Designing a minibinder for the UPF0260 protein Swit_2819

The target is the UPF0260 protein Swit_2819 from Rhizorhabdus wittichii.

Target sequence: MTGDKPFWETKRLDEMTRAEWESLCDGCGKCCLHKLEDEETGELMATNVACRLLDRRTGLCKDYKHRRTFVPECVRLTPRVLREIDWLPSTCAYRLLDEGQPLPDWHPLVSGDPESVHKAGVSVRGWTVSEDEAGDLEHHLVDRQL

Starting binder sequence: SRRARLLAALERALRRFDQMREEEERMMEDIREWLRRVREEGEDLESVLYRIDRRVDRFMREYEKLVELFMRIVEALREYLAARRAAGQ

Backbone model:
């Protein structure tokens, strides 16, 4: 093992540059799937319906810089916000690192391959639909843990 | 049906409790390893305590929300049974 550890093992989240911070996103896309709340119980249930700005092949936002113009409720992840939310997928690098866990083998920063998240079956690729095509969300419930 | 939907919700909540148990076990294993690194490898204790705080806080918040959901489902089932009795079923 060399003495040169990667930035995600040596820096606190609030010490990262913007470029380092943004590179943590693995492109899984799951945080951009719509959820449906059960009116009686309040349960949030997963759907396979993706935000219209999500590129479902890459798992990345098509217009990241202007996303809040089109989707004002879109959450901007920062180290502060991360401490306040609990709905990120269990595989999300931001969540894993905030919790002191390593990045998984299939994370693009570890594997060197941007396709590894998709090949591992972690991403939205291949089973999701765009909100522009989906119709009623209640017909798109999935039995998947995000 | 309402009954089937609520029973399915209860089963989903139980599976989530199982997952939280597994997460708790992993959390404790990781904390033990971090503490070993502090003792044996000179890992910074302040950094490890910060990680412990973040890890435990997120777990506890998720667990609390799961308990709240579970109890709402139980209450909804009680309401279903009361409505069924009122209807003579």

All structures and binding outcomes here are computed predictions, with no experimental measurements behind them.

1. Problem: Is the binder substitution Ala8Gly a gain or a loss for binding? Solution: Seemingly neither; the prediction is a wash. Position 8, in the binder's first helix, makes no lasting contact with the target as either alanine or glycine. The starting design remains the current lead.

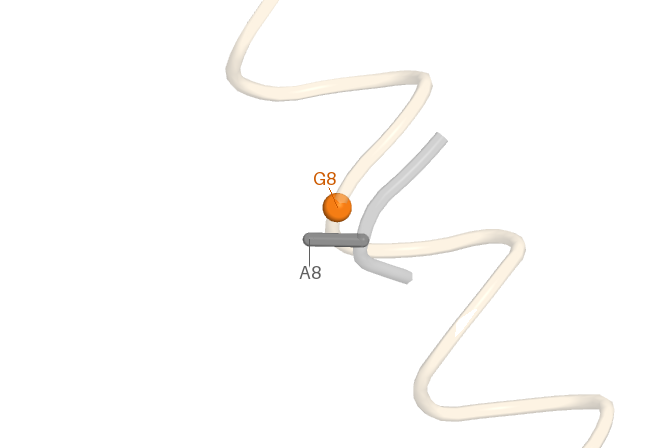
Binder substitution Ala8Gly, with the old side chain gray and the new one orange; target residues, blue in other close-ups, are too distant to draw. Throughout, dashed lines are the polar contacts of just the one model drawn; the text follows the consensus of the predictions, so the two can differ.

2. Problem: Should the combination of Gln19Glu, Glu29Arg and Ala87Ser be avoided? Solution: Not necessarily; it is predicted to be neutral, and the lead stands. Binder residue 19 only grazes target Gln145 before and after, while positions 29 and 87 have no stable target partner, which may be why even a charge reversal is tolerated.

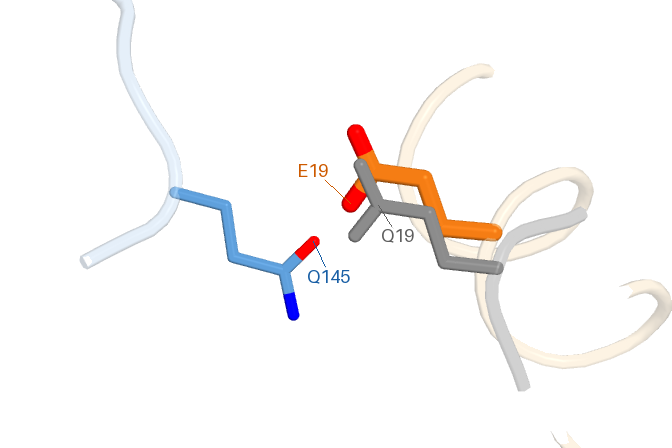
Binder substitution Gln19Glu beside target Gln145.

3. Problem: Does Ser47Asn improve binding to the target? Solution: No; predicted binding is neither better nor worse. Neither small polar side chain engages the target from this spot in the second helix, and the substitution is not kept.

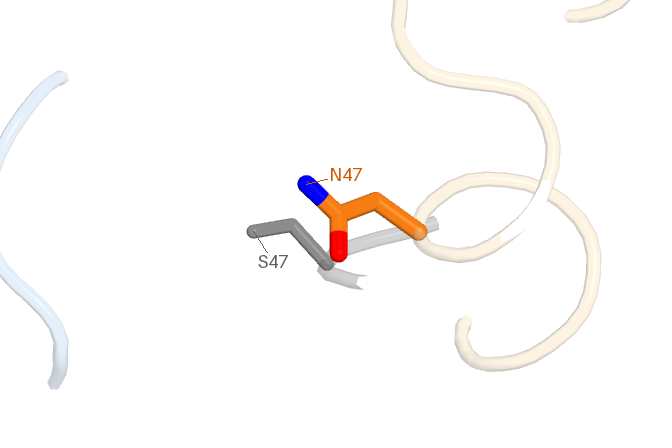
Binder substitution Ser47Asn, with no target residue near enough to draw.

4. Problem: Are Arg12Tyr, Arg15His and Arg61Tyr together a gain or a loss? Solution: A large predicted loss, so they are discarded. In the lead, binder Arg12 and Arg15 form salt bridges with target Glu43 and Asp143, and binder Arg61 hydrogen-bonds to the backbone of target Arg83. The variant cannot be placed reliably on the target. Losing positive charges that face acidic residues is a plausible cause, though no single substitution can be blamed.

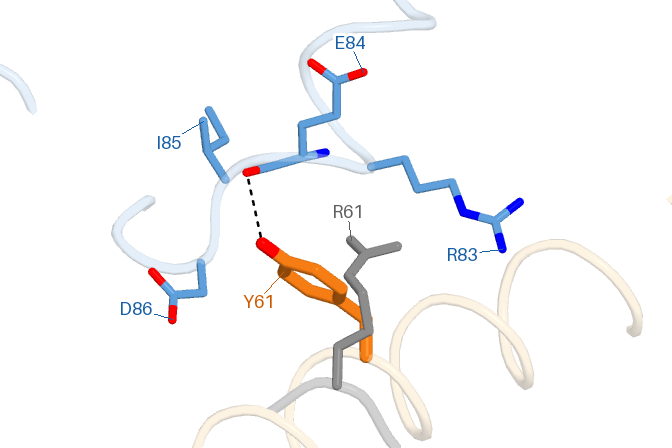
Binder substitution Arg61Tyr with target Arg83, Glu84, Ile85 and Asp86.

5. Problem: Should the set Arg55Lys, Asp57Glu and Arg72Tyr be avoided? Solution: Yes, predicted binding drops, and the lead is unchanged. Binder Lys55 still rests against target Gln101 but leaves Glu99, and binder residue 57 loses its faint contact with target Arg83. Binder Tyr72 stays against target Thr41, while its hydrogen bond moves from that residue's backbone to Glu40's. Elsewhere, binder Arg5 loses its salt bridges to target Asp38 and Glu40, which may outweigh new contacts with target Met45 and Asp143.

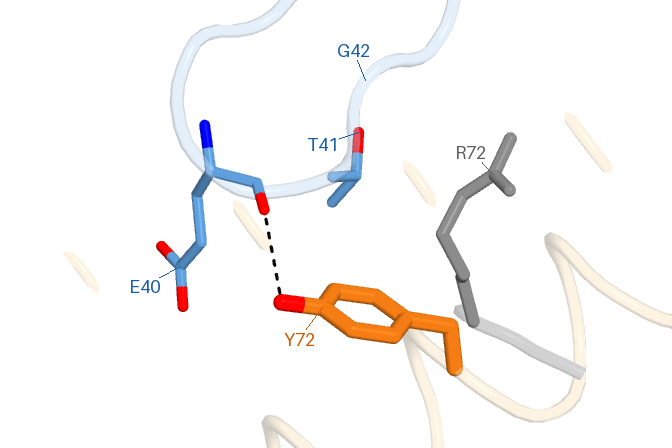
Binder substitution Arg72Tyr with target Glu40, Thr41 and Gly42.

6. Problem: Does a design with Asp30Asn, Trp34Arg and Arg72Ser represent an improvement? Solution: No, a slight predicted regression, and it is set aside. Binder Asn30 gains a hydrogen bond to target Gln101, but binder Arg34 only skims target Gly100, where the tryptophan lay. Binder Ser72 preserves the arginine's contacts with target Thr41. These mixed changes do not single out a cause.

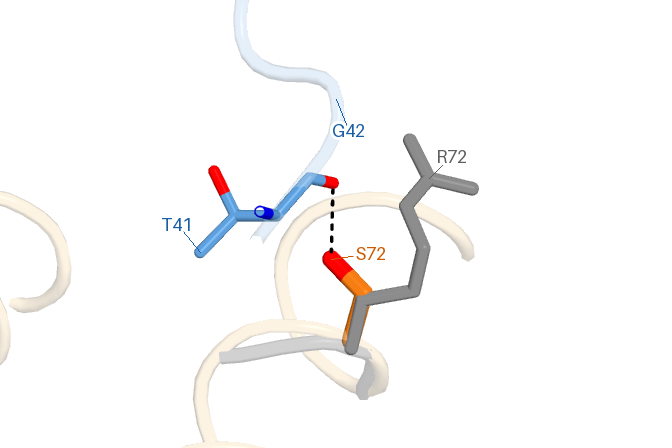
Binder substitution Arg72Ser with target Thr41 and Gly42.

7. Problem: Would Arg16His count as a gain or a loss? Solution: Seemingly neither, as computed binding holds level, so the lead stays. Both side chains merely brush target Gln145 from the first helix, suggesting that little depends on the charge here.

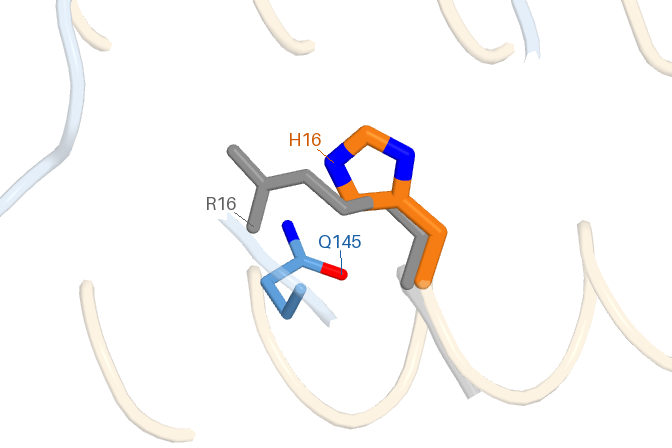
Binder substitution Arg16His beside target Gln145.

8. Problem: Should Arg61Lys be avoided? Solution: Not necessarily; it is modelled as neutral, though not adopted. Lysine is also long and positively charged, and it donates a hydrogen bond to the backbone of target Arg83 just as arginine does.

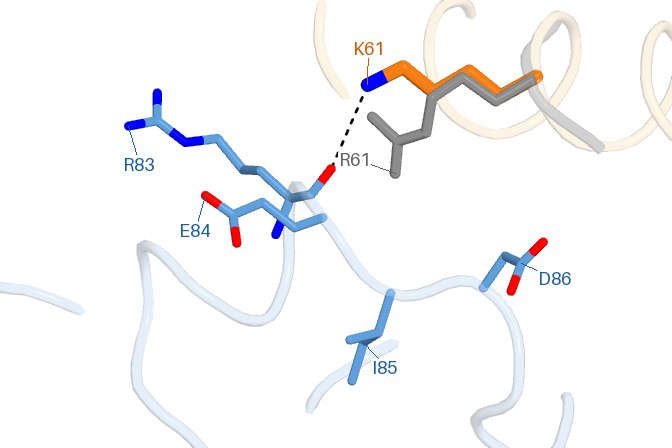
Binder substitution Arg61Lys with target Arg83, Glu84, Ile85 and Asp86.

9. Problem: Do Gln19Glu, Ser47Asp and Glu79Ser together improve binding? Solution: No; expected binding is no better and no worse. Binder Asp47 gains a salt bridge with target Arg12, Glu79Ser removes a negative charge near target Glu40, and binder residue 19 slips away from target Gln145. The electrostatics look helpful, so the contacts do not explain the flat result. None of these is carried forward.

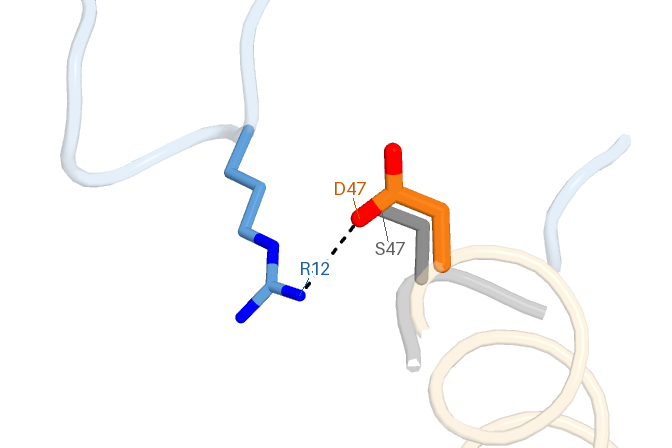
Binder substitution Ser47Asp beside target Arg12.

10. Problem: Is Arg54Asp a gain or a loss? Solution: A predicted loss, so the arginine stays. From the second helix, binder Arg54 lies against target Arg83 and Asp98 and forms a salt bridge with the latter. The variant has no dependable modelled position. Aspartate probably fails because it is short and brings a negative charge toward an acidic partner.

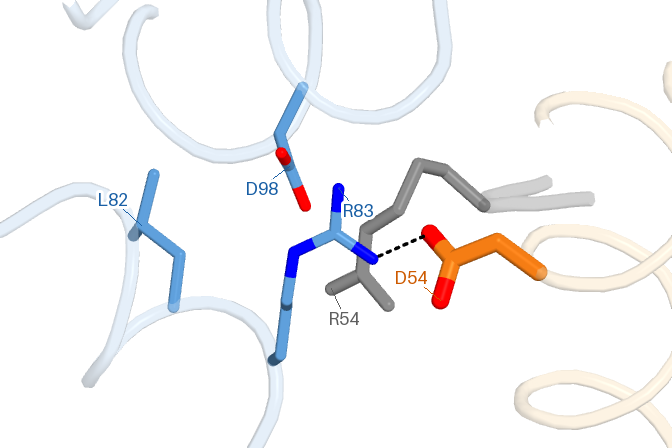
Binder substitution Arg54Asp with target Leu82, Arg83 and Asp98.

11. Problem: Should Arg58Phe be avoided? Solution: Yes, computed binding falls, and the lead holds. Binder Arg58, although near the positive target Arg95, forms salt bridges with target Asp98 and Glu99 and hydrogen bonds to the backbone of target Leu82 and Ile85. Phenylalanine supplies neither charge nor side-chain hydrogen bonds, which likely explains why no trustworthy complex emerges.

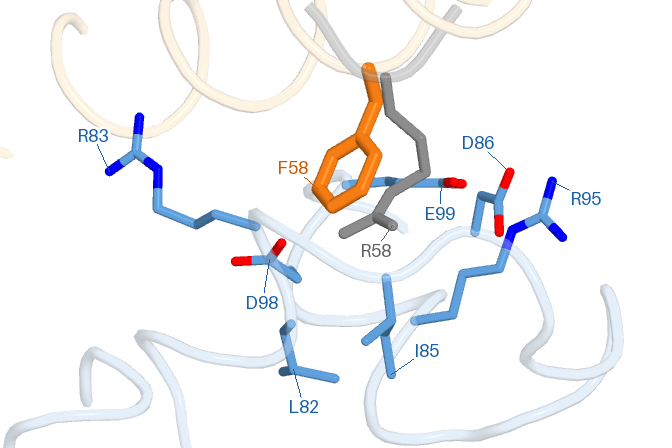
Binder substitution Arg58Phe amid target residues including Leu82, Ile85, Arg95, Asp98 and Glu99.

12. Problem: Does Gln19Glu alone represent an improvement? Solution: No; predicted binding is about the same, and the lead is retained. Glutamate has nearly the shape of glutamine and makes similarly marginal contact with target Gln145, with no salt bridge to put its charge to use.

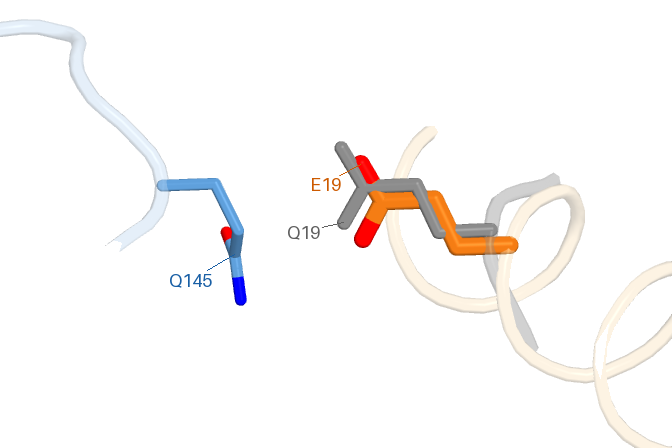
Binder substitution Gln19Glu near target Gln145.

13. Problem: Is Arg55Trp a gain or a loss? Solution: Seemingly a wash in the prediction, and it is not kept. The tryptophan holds on to target Glu99 but gives up Gln101, which gains a hydrogen bond from binder Asp30. Binder Arg58 also loses its hydrogen bonds to the target backbone. On balance, position 55 does not appear to require a positive charge.

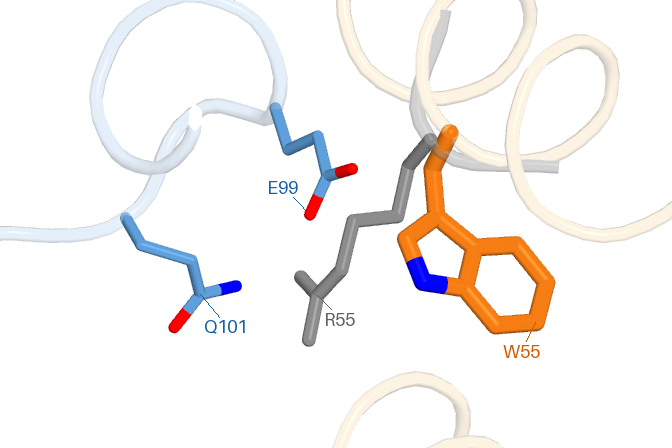
Binder substitution Arg55Trp with target Glu99 and Gln101.

14. Problem: Should the combination of Arg12Lys, Arg55Tyr and Arg61His be avoided? Solution: Yes, predicted binding drops sharply, so the lead stands. The original arginines reach target Glu43, the Glu99 and Gln101 patch, and the Arg83 backbone, respectively. The variant's placement is too uncertain to read new contacts from. Positions 55 and 61 each tolerate another residue, which casts suspicion on Arg12Lys, but tyrosine, histidine or the combination could also be responsible.

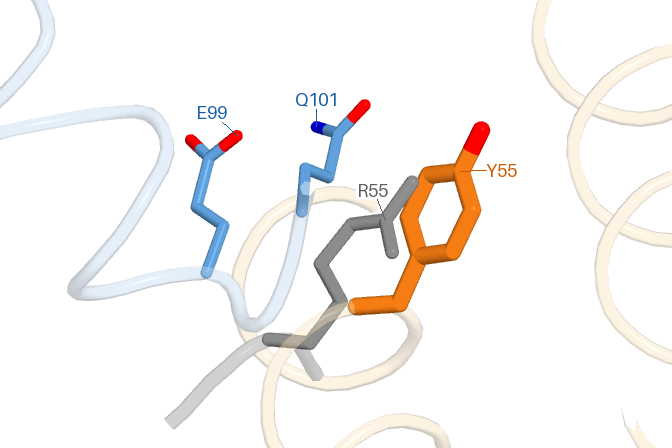
Binder substitution Arg55Tyr with target Glu99 and Gln101.

15. Problem: Does Arg61Phe improve binding? Solution: Yes, a slight predicted improvement, and this design becomes the current lead. The hydrogen bond to the backbone of target Arg83 goes, and the ring instead lies across target Glu84, Ile85 and Asp86. Despite its acidic side chains, this stretch, where a helix runs into a loop, seems to reward a broad nonpolar face.

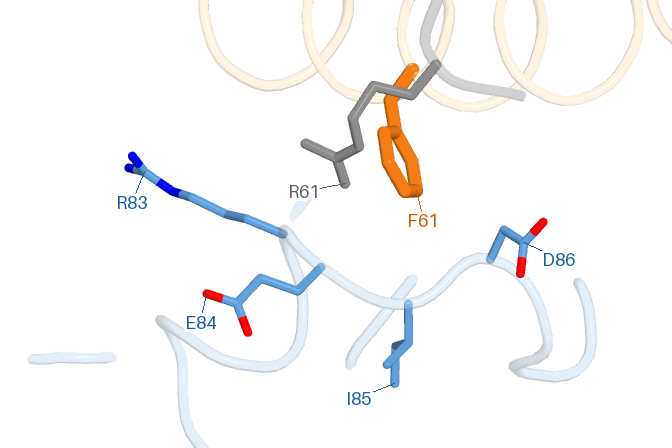
Binder substitution Arg61Phe with target Arg83, Glu84, Ile85 and Asp86.

16. Problem: Added to that lead, are Gln19Leu, Phe61Trp and Glu62Tyr a gain or a loss? Solution: A predicted gain, and all three pass into the current lead. Binder Trp61 extends the ring's coverage to target Arg83. Binder Tyr62 trades a salt bridge with target Arg95 for a hydrogen bond, rests on target Arg95 and Asp86, and removes a negative charge near target Glu99. Binder Leu19 nestles against target Gln145, to which the previous lead's glutamine is hydrogen-bonded. Wider packing and less repulsion plausibly help, but the credit cannot be divided.

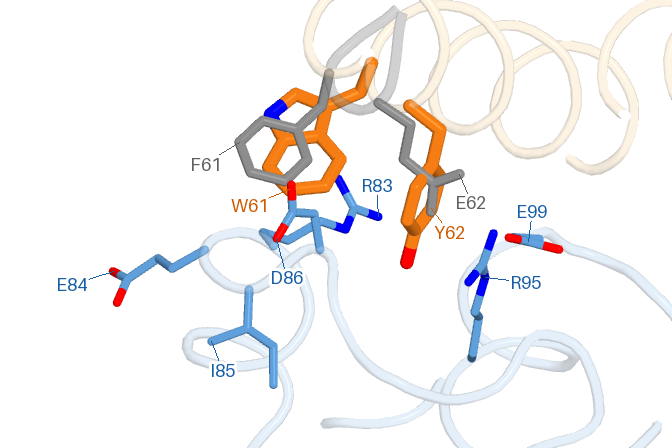
Binder substitutions Phe61Trp and Glu62Tyr with target Arg83, Glu84, Ile85, Asp86, Arg95 and Glu99.

17. Problem: Should Trp34Asp be avoided? Solution: No, it boosts predicted binding and joins the current lead. By this stage binder Trp34 hardly reaches target Gly100, and aspartate finds no steady partner, so contacts do not explain the gain. Replacing an underused hydrophobic group with a water-friendly one might suit the binder itself, but that is conjecture.

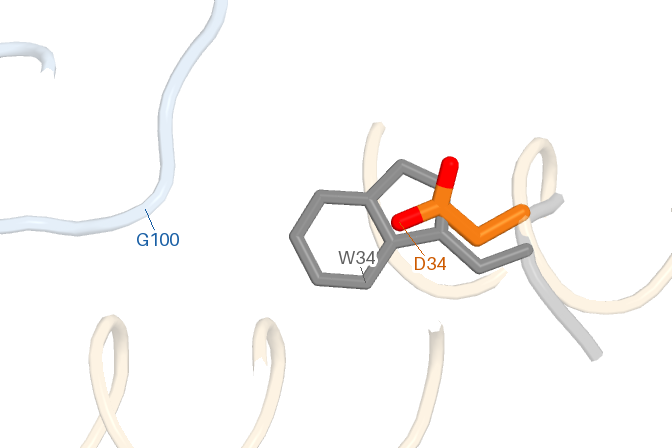
Binder substitution Trp34Asp near target Gly100.

18. Problem: Do Arg12Asn, Arg58Asn and Arg72Ser together represent an improvement? Solution: No, a large predicted regression, and they are dropped. In the lead, binder Arg12 pairs with target Glu43, binder Arg58 with target Asp98 and the Leu82 backbone, and binder Arg72 with the backbone of target Thr41. The shorter, uncharged replacements yield no reliable arrangement. Losing Arg58 probably contributes, given design 11, though it is not isolated here.

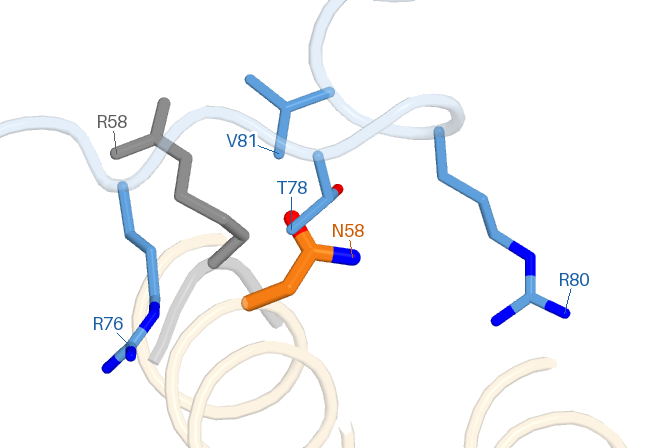
Binder substitution Arg58Asn, with the old binder overlaid on the new pose, near target Arg76, Thr78, Arg80 and Val81.

19. Problem: Is Arg58Tyr a gain or a loss? Solution: A large predicted loss, so the lead is unchanged. Binder Arg58 fits against target Arg83, Asp98 and Glu99, whereas the tyrosine variant cannot be positioned with confidence. Tyrosine can donate a hydrogen bond but cannot form the salt bridge to target Asp98, suggesting that this site needs arginine's charge and flexible reach.

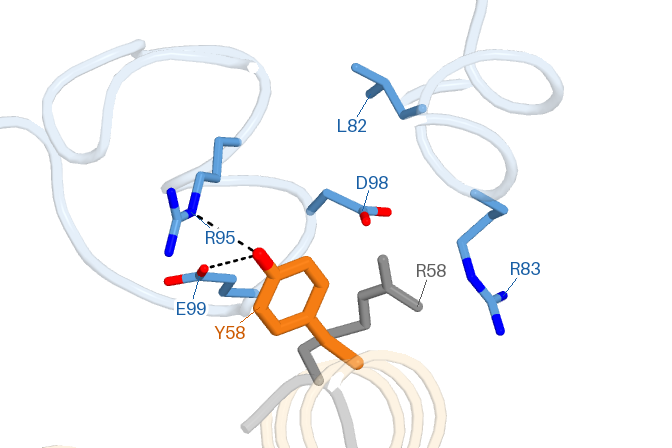
Binder substitution Arg58Tyr with target Leu82, Arg83, Arg95, Asp98 and Glu99.

The best overall is design 17, which differs from the start by Gln19Leu, Trp34Asp, Arg61Trp and Glu62Tyr. It is predicted to bind far better than the starting design, with moderate confidence in the modelled interface.

Final binder sequence: SRRARLLAALERALRRFDLMREEEERMMEDIREDLRRVREEGEDLESVLYRIDRRVDRFMWYYEKLVELFMRIVEALREYLAARRAAGQ

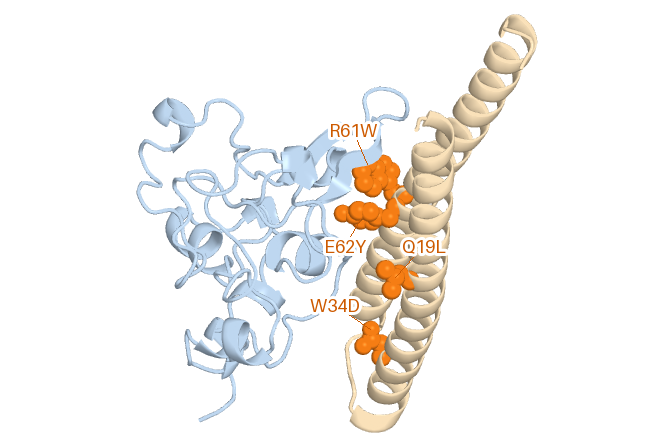
The whole final complex, with the target pale blue, the binder pale orange and the side chains that differ from the start as orange spheres.

The predictions favor a second helix that combines positive charge with aromatic packing. Arginines at binder positions 54 and 58 engage target Asp98. Beside them, phenylalanine or tryptophan at 61 covers target Glu84 through Asp86. Tryptophan is favored as part of a set with tyrosine at 62, against target Asp86 and Arg95, and leucine at 19, against target Gln145.

On the first helix, the favored design keeps binder Arg2, Arg5, Arg12 and Arg15 opposite target Asp38, Glu40, Glu43 and Asp143, although none of these arginines is tested alone. It also has aspartate at 34, for reasons the contacts leave open. The predictions argue against an acid at binder position 54, an aromatic ring at 58, and combinations that replace Arg12 along with other interface arginines.